A tryptophan on a loop, beside a row of strands rich in aromatic side chains, is our landmark today. It belongs to the target, an F-box protein from the fabid plants, though our sequence may be just one domain of it.

Here is the target: MNCMMFIFFRPRSRWSCQITDAGLIRISYAKCIGNLTSISLWGLTGITDEGVVQLISRTRSLRHLNVGGTFITDESLFAIAKSCPKMETIVLWSCRHVTKNGLIALVGQCLKLKSMNVWGTRVPVECLNNLLIMSPTLQIKI

And here is our starting point, a 64-residue minibinder: MKTLAEIYEEKKKEILGDKVESITRKELDEDNGFVYLVVPKENETELFNRVADMEFDFGEEYMS

Modelled complex:
């Protein structure tokens, strides 16, 4: 059996102030973290780019990421583009601080990216067209 | 009366429930509530997408 891992928040912890960058930084040092292929950080409003960048820097095998409903910025997307070359799916719904620059970095550097959900971001339609020119087979969910 | 956390876990269990017995999981950090699951490679993409779709729908219905 190939080892493929999800990290799921526990609901009690997600709706408390205990899920923060410190938590992400702590799990980034777990022995098995480099084998992680799928992560959901959906709705963790207490995290910032600092925690995400630290975690992502140690998860090079990552193929699926959900950061929907978080307050990350392009800084996290730049880190993902640099650190996660195997990325296939990224979910960014309602990440209102993401701009075209972060998306361009993702599409330009995550060459295996197959699906990107940008519902509820402030990214203009012309940017989405440019991303499809860069990667014609990419599915952009809006 | 169910909490949002309980509703979320029920919806997640509906997706993962029959996969859980073929999945070994180990909590990384009980205080932070992170849990990881080991899933067969052929199921990973489907399971991720179904959970992500549920999380999107949950956010639309229950969160502001």
């Amino acid at each position: 059996m190939n080892c493929m891992m999800f990290i799921f928040f526990r609901p009690r912890s997600r709706w408390s102030c205990q899920i923060t960058d410190a938590g992400l930084i702590r799990i980034s040092y777990a022995k098995c973290i480099g084998n992680l292929t799928s992560i959901s950080l959906w709705g963790l409003t207490g995290i910032t780019d600092e925690g995400v960048v630290q975690l992502i820097s140690r998860t090079r095998s990552l193929r699926h990421l959900n950061v929907g409903g978080t307050f990350i910025t392009d800084e996290s997307l730049f880190a993902i583009a640099k650190s996660c070359p195997k990325m296939e799916t990224i979910v960014l719904w309602s990440c209102r601080h993401v701009t075209k620059n972060g998306l361009i970095a993702l599409v330009g550097q995550c060459l295996k990216l197959k699906s990107m959900n940008v519902w509820g971001t402030r990214v203009p339609v012309e940017c989405l067209n440019n991303l499809l020119i860069m990667s014609p087979t990419l599915q952009i969910k809006i | 009366m169910k909490t949002l956390a309980e509703i979320y876990e029920e919806k997640k269990k509906e997706i993962l429930g029959d996969k859980v017995e073929s999945i070994t999981r180990k909590e990384l950090d009980e205080d932070n509530g992170f849990v990881y699951l080991v899933v067969p490679k052929e199921n990973e993409t489907e399971l991720f997408n179904r959970v992500a779709d549920m999380e999107f729908d949950f956010g639309e219905e229950y969160m502001s």

Nothing you will hear was measured: the structures are computed, and each effect comes from comparing predicted interfaces.

That landmark is the target's Trp42. The binder lays its second strand along the target's Met4 to Phe8, sets its second helix across the neighbouring strands, and reaches Trp42 with both helices. At each step a script makes one or more swaps in the running best. Swaps are always in the binder, and the residues they touch are the target's.

We begin with Phe56Gln, in the second helix, where the phenylalanine rests against the target's Trp93 and Trp119. The swap is predicted to strengthen binding, and we carry it forward. Glutamine gives up Trp119 but still leans on Trp93, and it hydrogen-bonds to Asn117. The spot seems to suit a side chain that can both pack and offer a polar tip.

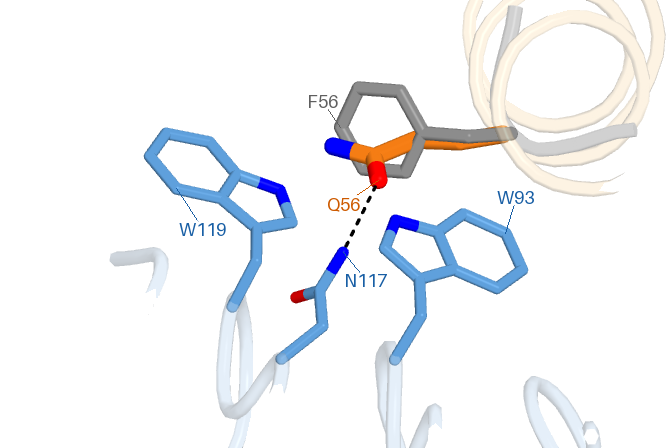
Phe56Gln beside Trp93, Asn117 and Trp119, with the old side chain gray, the new one orange and the target's residues blue. These views use one predicted model apiece and draw its polar contacts as dashes; only those that persist from model to model count as bonds in the text.

Next comes Leu47Tyr/Phe48Thr/Glu55Ala, all in that helix. Leu47 grazes the target's Phe6, Phe48 lies on Phe6, His64, Leu65, Asn66 and Thr89, and Glu55 hydrogen-bonds to Ser40 and Asn66 while touching Trp42. The prediction is a far worse binder, with no reliable placement on the target. Removing a broad ring and a polar anchor together is a plausible cause, but we cannot apportion the blame.

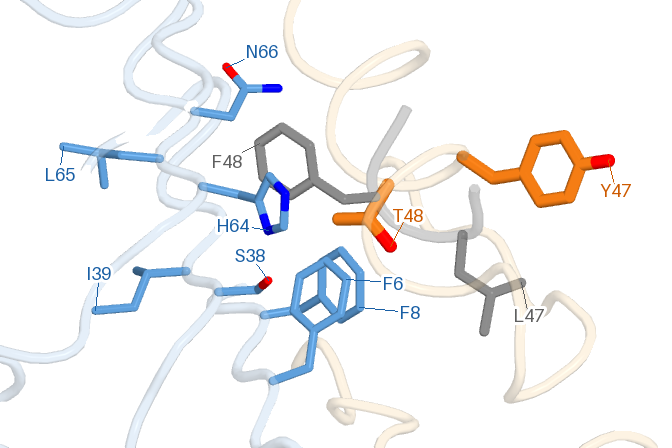
Phe48Thr and Leu47Tyr laid onto the earlier design's pose, near the target's Phe6, Ser38, His64, Leu65 and Asn66.

Now take Glu21Asp, in the first strand, where the glutamate only brushes the target's Cys3. The predicted outcome is a loss of affinity. Aspartate makes no lasting contact, and the second strand's pairing slips, with Leu37 bonding to the backbone of the target's Met4 instead of Phe6. The contacts do not explain why so small a swap does this.

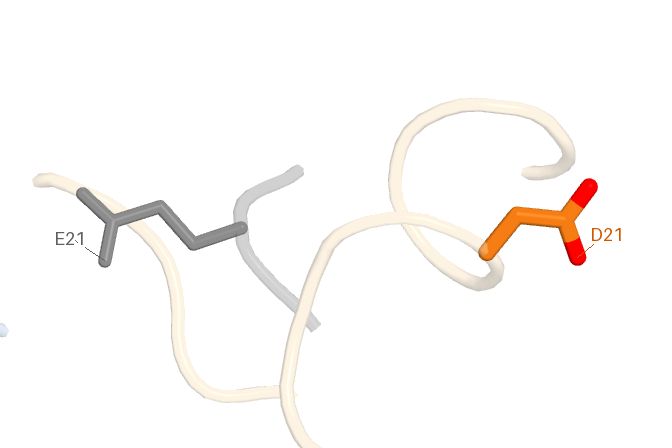
Glu21Asp, with the old binder laid onto the new pose and no target residue close enough to draw.

Phe58Asp changes a second-helix ring that packs against the target's Trp15 and Trp42. With it, the binder is expected to bind far less tightly. Aspartate engages neither tryptophan, the pose shifts, and the binder's Tyr8 comes off Trp42 too. A small, charged group is probably a poor substitute for a ring among aromatic neighbours.

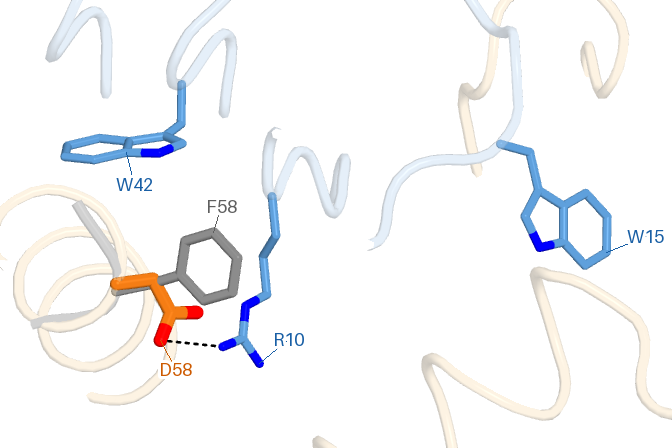
Phe58Asp with the target's Arg10, Trp15 and Trp42.

What about Tyr8Arg? This tyrosine reaches the same Trp15 and Trp42 from the first helix. The computed strength of binding shrinks sharply, and no convincing pose emerges. Arginine can stack on tryptophan, but here a flexible, charged chain apparently cannot replace the ring, perhaps partly because the target's Arg10 is close.

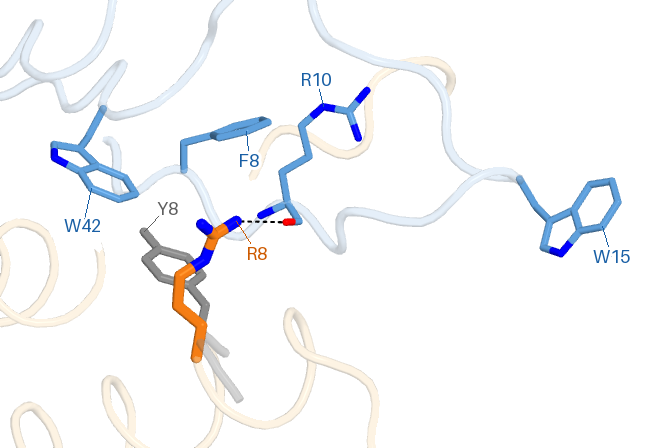
Tyr8Arg with the target's Phe8, Arg10, Trp15 and Trp42.

In Leu4Ile/Phe34Tyr/Glu60Gln, Leu4 of the first helix skims the target's Trp15, Phe34 of the second strand sits on Ile7, Phe9 and Ile27, and Glu60 of the second helix skims Trp93 and Trp119. The modelled hold on the target is about the same, so the running best stays. Isoleucine and tyrosine repeat the old contacts, while glutamine settles closer to its tryptophans. These conservative swaps seem to preserve what matters.

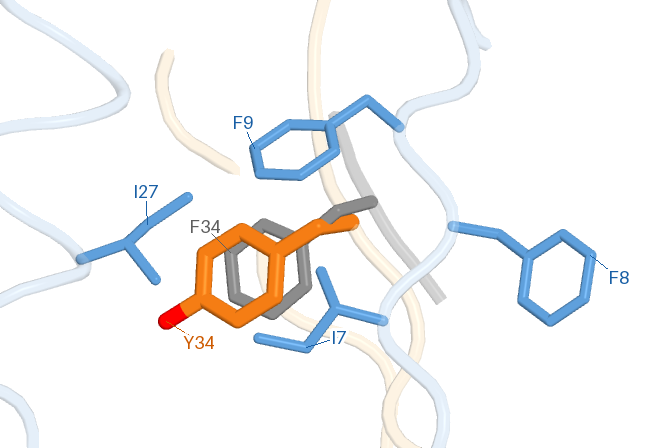
Phe34Tyr with the target's Ile7, Phe8, Phe9 and Ile27.

We turn to the strands with Leu28Met/Tyr36Phe. Leu28 touches the target's helical Arg26, with a backbone hydrogen bond, and Tyr36 rests on Met5 and Ile7. The pair is predicted to leave binding roughly as it is, and is not kept. The pose shifts: methionine finds Ile19, Gly23 and Ile27, and phenylalanine touches Phe8 and bonds to Phe6's backbone. The binder's Phe34 loses its packing, so gains and losses may cancel.

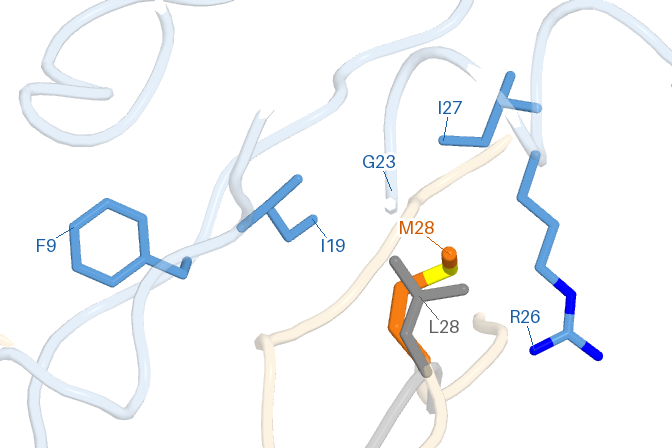
Leu28Met with the target's Ile19, Gly23, Arg26 and Ile27.

Then we have Tyr8Val/Pro40Ser/Glu55Thr. Tyr8 lies against the target's Trp15 and Trp42, Pro40 ends the second strand just within reach of Asn2, and Glu55 bonds to Ser40 and Asn66. This models as a much worse binder. In a shifted pose, valine trades the tryptophans for Phe8, serine bonds to Asn2's backbone, and threonine touches Trp42 without glutamate's hydrogen bonds. Shortening either Tyr8 or Glu55 could be responsible.

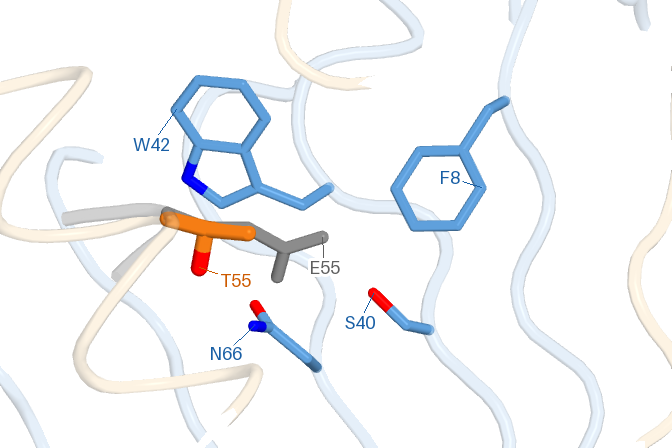
Glu55Thr with the target's Phe8, Ser40, Trp42 and Asn66.

Consider Lys41Tyr/Gln56Ile. Lys41, in a loop, touches the target's Met4 and pairs with Asn2's backbone, while Gln56 meets Trp93 and Asn117. We get a large predicted loss of affinity. The binder moves, tyrosine lands on Met5, and backbone bonds to Asn2 and Met4 disappear. Isoleucine keeps Trp93 but has no polar group for Asn117, so the cost may arise at either place.

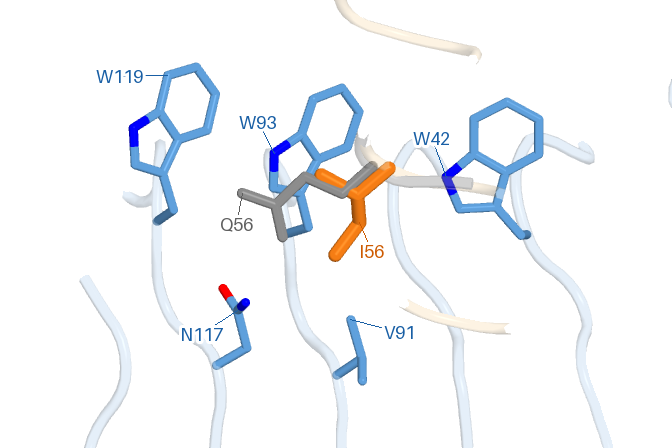
Gln56Ile with the target's Trp93, Asn117 and Trp119.

Val38Asn alters a second-strand valine that packs against the target's Cys3. The binder is now expected to bind less tightly. Asparagine hardly reaches the cysteine, and the binder's Lys41 loses its backbone bond to Asn2. Valine favors strands and nonpolar neighbours, so asparagine probably loosens this end of the pairing.

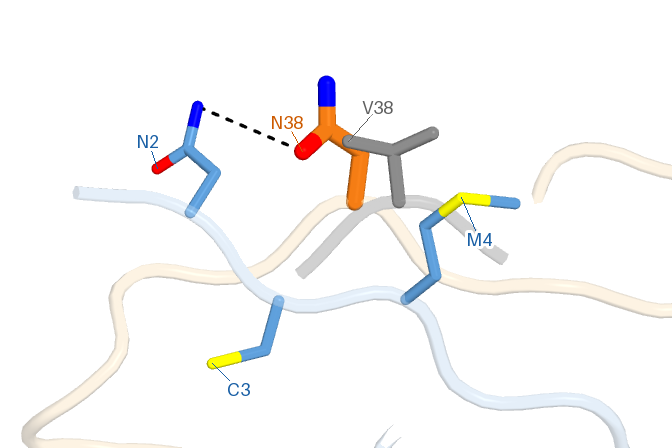
Val38Asn with the target's Asn2, Cys3 and Met4.

Staying on that strand, we try Gly33Val/Leu37Tyr. Gly33 pairs with the backbone of the target's Arg10, and Leu37 pairs with Phe6 while packing on Phe6 and Phe8. The predicted strength of binding grows, and both swaps join the running best. Oddly, the new side chains make only glancing contact and those backbone bonds go. Elsewhere, the binder's Asp31 gains Cys17, Phe48 gains Ser38, and Glu55 hydrogen-bonds to Trp42. The benefit may be indirect, and neither swap can claim it alone.

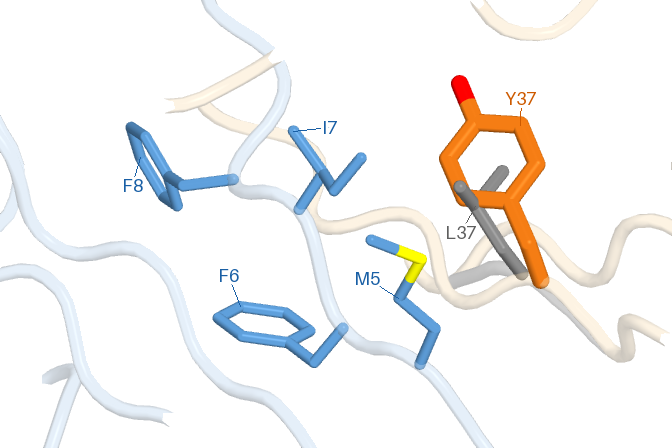
Leu37Tyr with the target's Met5, Phe6, Ile7 and Phe8.

Glu55Asp takes one carbon out of the side chain that now bonds to the target's Ser40, Trp42 and Asn66. The modelled hold on the target is weaker. Aspartate still touches Trp42 and bonds to Asn66, but loses the hydrogen bonds to Ser40 and Trp42. Since the charge is unchanged, reach is the likely issue.

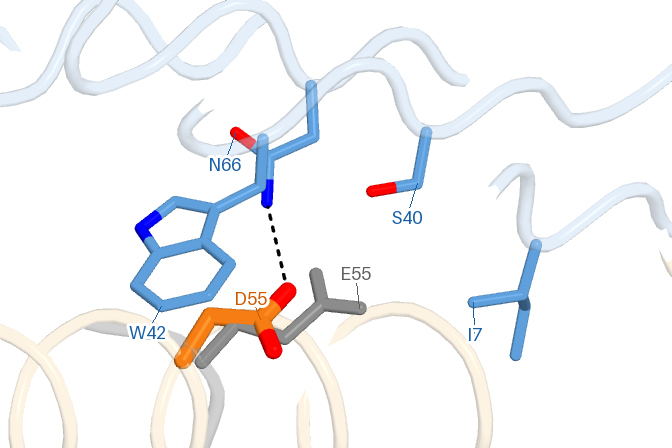
Glu55Asp with the target's Ser40, Trp42 and Asn66.

Now for Asn32Ile/Gly59Tyr. Asn32, in the second strand, lightly touches the target around Pro11, Gln18 and Ile19, and Gly59, in the second helix, is just within reach of Trp42. Binding is predicted to stay much as it is, and we keep neither. Isoleucine packs on Gln18 and Ile19, and tyrosine on Trp42 and Trp93. But the binder's Leu4 leaves Trp15 and Glu44 loses its bond to His64, perhaps offsetting the gains.

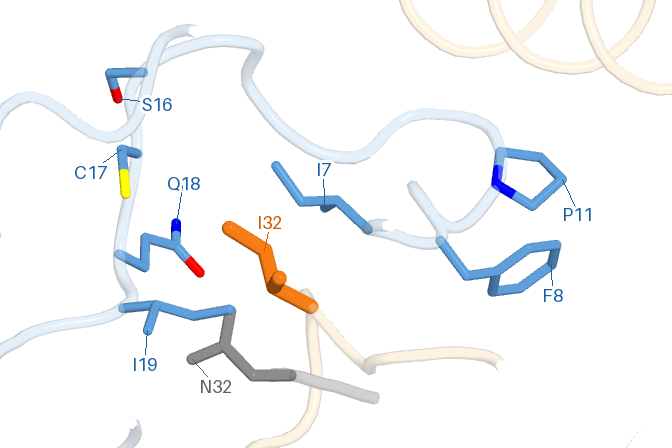
Asn32Ile with the target's Pro11, Cys17, Gln18 and Ile19.

In Leu4Asn/Glu44Arg/Asn49Leu, Leu4 starts on the target's Trp15 and Asn49 barely meets Thr89. Glu44, in the second helix, hydrogen-bonds to Thr37, Ser38 and His64 and forms a salt bridge with Arg63. The calculation gives a far worse binder. The pose moves, asparagine lets go, leucine packs on Thr89, and arginine is left touching Met4. Reversing a charge beside Arg63 is the natural suspect, though it is not tested alone.

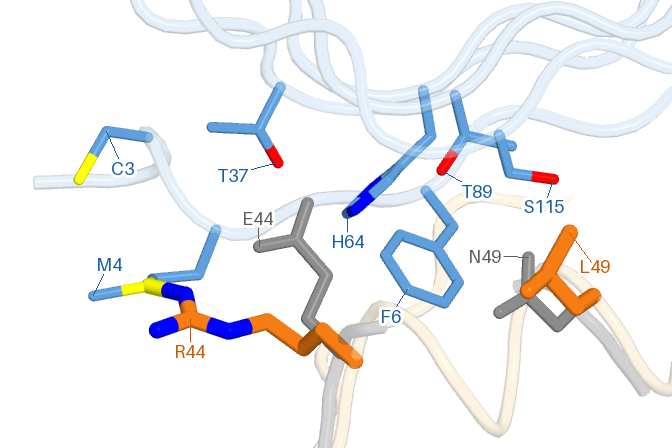
Glu44Arg and Asn49Leu with the target's Met4, Thr37, His64 and Thr89.

Next is Val39Ile/Gly59Tyr/Glu60Lys. Val39, in the second strand, grazes the target's Asn2 and Cys3, Gly59 grazes Trp42, and Glu60 rests on Trp119. The predicted outcome is no real change in affinity, so the running best stands. Isoleucine finds no stable partner, tyrosine again spans Trp42 and Trp93, and lysine keeps Trp119. Contacts lost at the target's Cys17, Arg26 and Ile27 may balance the new packing.

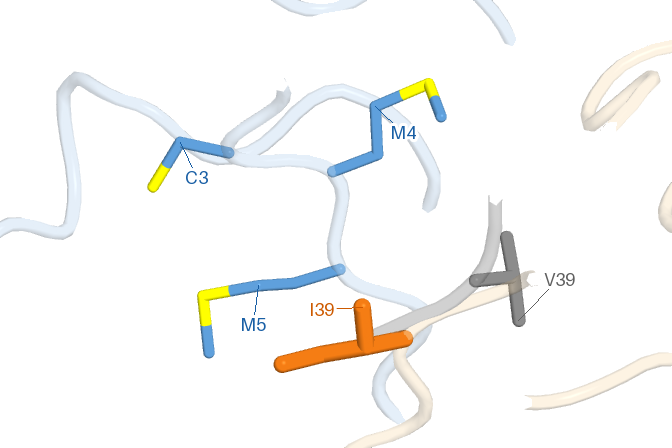
Val39Ile with the target's Cys3, Met4 and Met5.

Glu9Pro/Gln56Glu changes a first-helix glutamate that brushes the target's Arg10, and the glutamine at Trp93 and Asn117. With these, the binder is expected to bind much less tightly. Proline touches Phe9, and the new glutamate keeps glutamine's contacts and adds a salt bridge to Lys141. Those contacts do not explain the loss. Proline may disrupt its helix, or the new charge may be costly to bury.

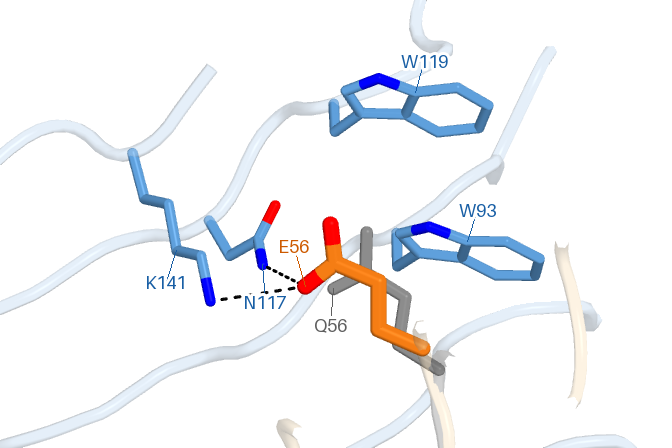
Gln56Glu with the target's Trp93, Asn117, Trp119 and Lys141.

Take Val33Asp/Tyr36Phe/Glu55Asp. Val33 skims the target's Phe8 and Phe9, Tyr36 packs on Met5, and Glu55 bonds to Ser40, Trp42 and Asn66. The computed strength of binding falls. In a shifted pose, Asp33 touches Ile19, Phe36 again meets Phe6 and Phe8, and Asp55 touches Trp42 with no hydrogen bonds. Glu55Asp was unfavorable by itself, so it probably contributes here.

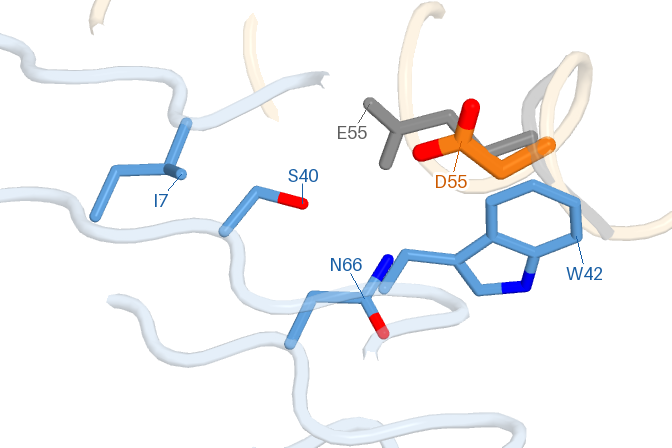
Glu55Asp with the target's Ile7, Ser40, Trp42 and Asn66.

Phe48Val changes the ring spread over the target's Ser38, His64, Leu65, Asn66 and Thr89. The modelled hold is far weaker. Valine reaches only Ser38 and His64. Being hydrophobic is apparently not enough: this patch seems to need a broad side chain, which also fits the earlier variant carrying threonine here.

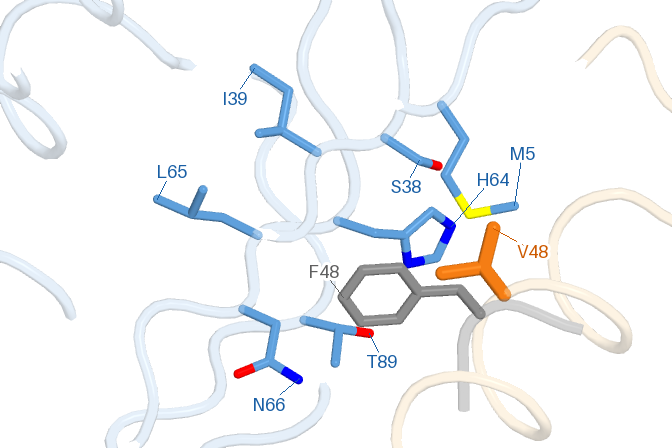
Phe48Val with the target's Ser38, His64, Leu65, Asn66 and Thr89.

Now look at Lys12Val/Val39Ile/Gly59Tyr. Lys12, in the first helix, only brushes the target's Phe8, as Val39 does Asn2 and Cys3, and Gly59 does Trp42. The combination is predicted to strengthen binding, and it becomes the running best. Valine packs on Phe8, isoleucine on Met5, and tyrosine on Trp42 and Trp93. The pose shifts, and the binder's Asp29 forms a salt bridge with Arg12. The swaps at 39 and 59 made no net difference alongside Glu60Lys, so a nonpolar residue facing Phe8 may tip the balance, though Lys12Val is never tried alone.

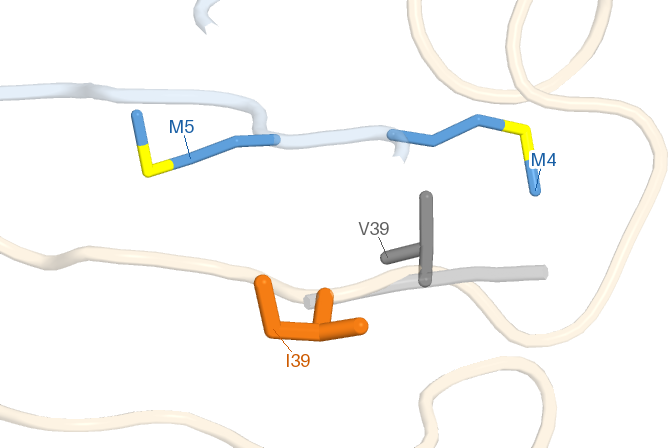
Val39Ile with the target's Met4 and Met5, the old binder laid onto the new pose.

That is our best design overall, carrying Lys12Val/Gly33Val/Leu37Tyr/Val39Ile/Phe56Gln/Gly59Tyr. It is predicted to bind far better than the start, with a confidently modelled interface.

Its sequence is: MKTLAEIYEEKVKEILGDKVESITRKELDEDNVFVYYVIPKENETELFNRVADMEQDFYEEYMS

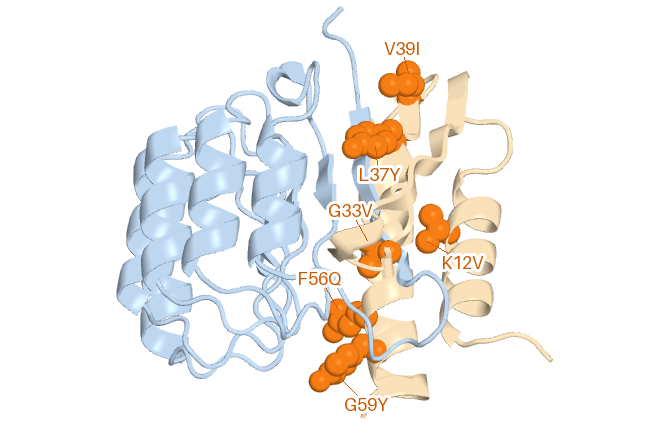
The whole final complex, with the target pale blue, the binder pale orange and the side chains that differ from the start as orange spheres.

So what does this target want? The predictions favor aromatic rings at binder positions 8 and 58, against the target's Trp15 and Trp42, and a broad ring at 48, over His64 to Asn66. They favor full-length glutamate at 55 for Ser40, Trp42 and Asn66, and glutamine at 56 for Trp93 and Asn117. With less direct evidence, they favor glutamate at 44 beside Arg63, and valine at 12 together with isoleucine at 39 and tyrosine at 59.

Along the edge, the best model pairs a largely nonpolar binder strand with the backbone of the target's Phe6, Phe8, Arg10 and Arg12, while acidic residues meet those arginines and Arg26. The predictions argue against shrinking or charging the key rings, shortening Glu55 or Glu21, and putting asparagine at 38, and more tentatively against a positive charge at 44 or proline in the first helix. Above all, they favor new contacts that leave the existing anchors in place.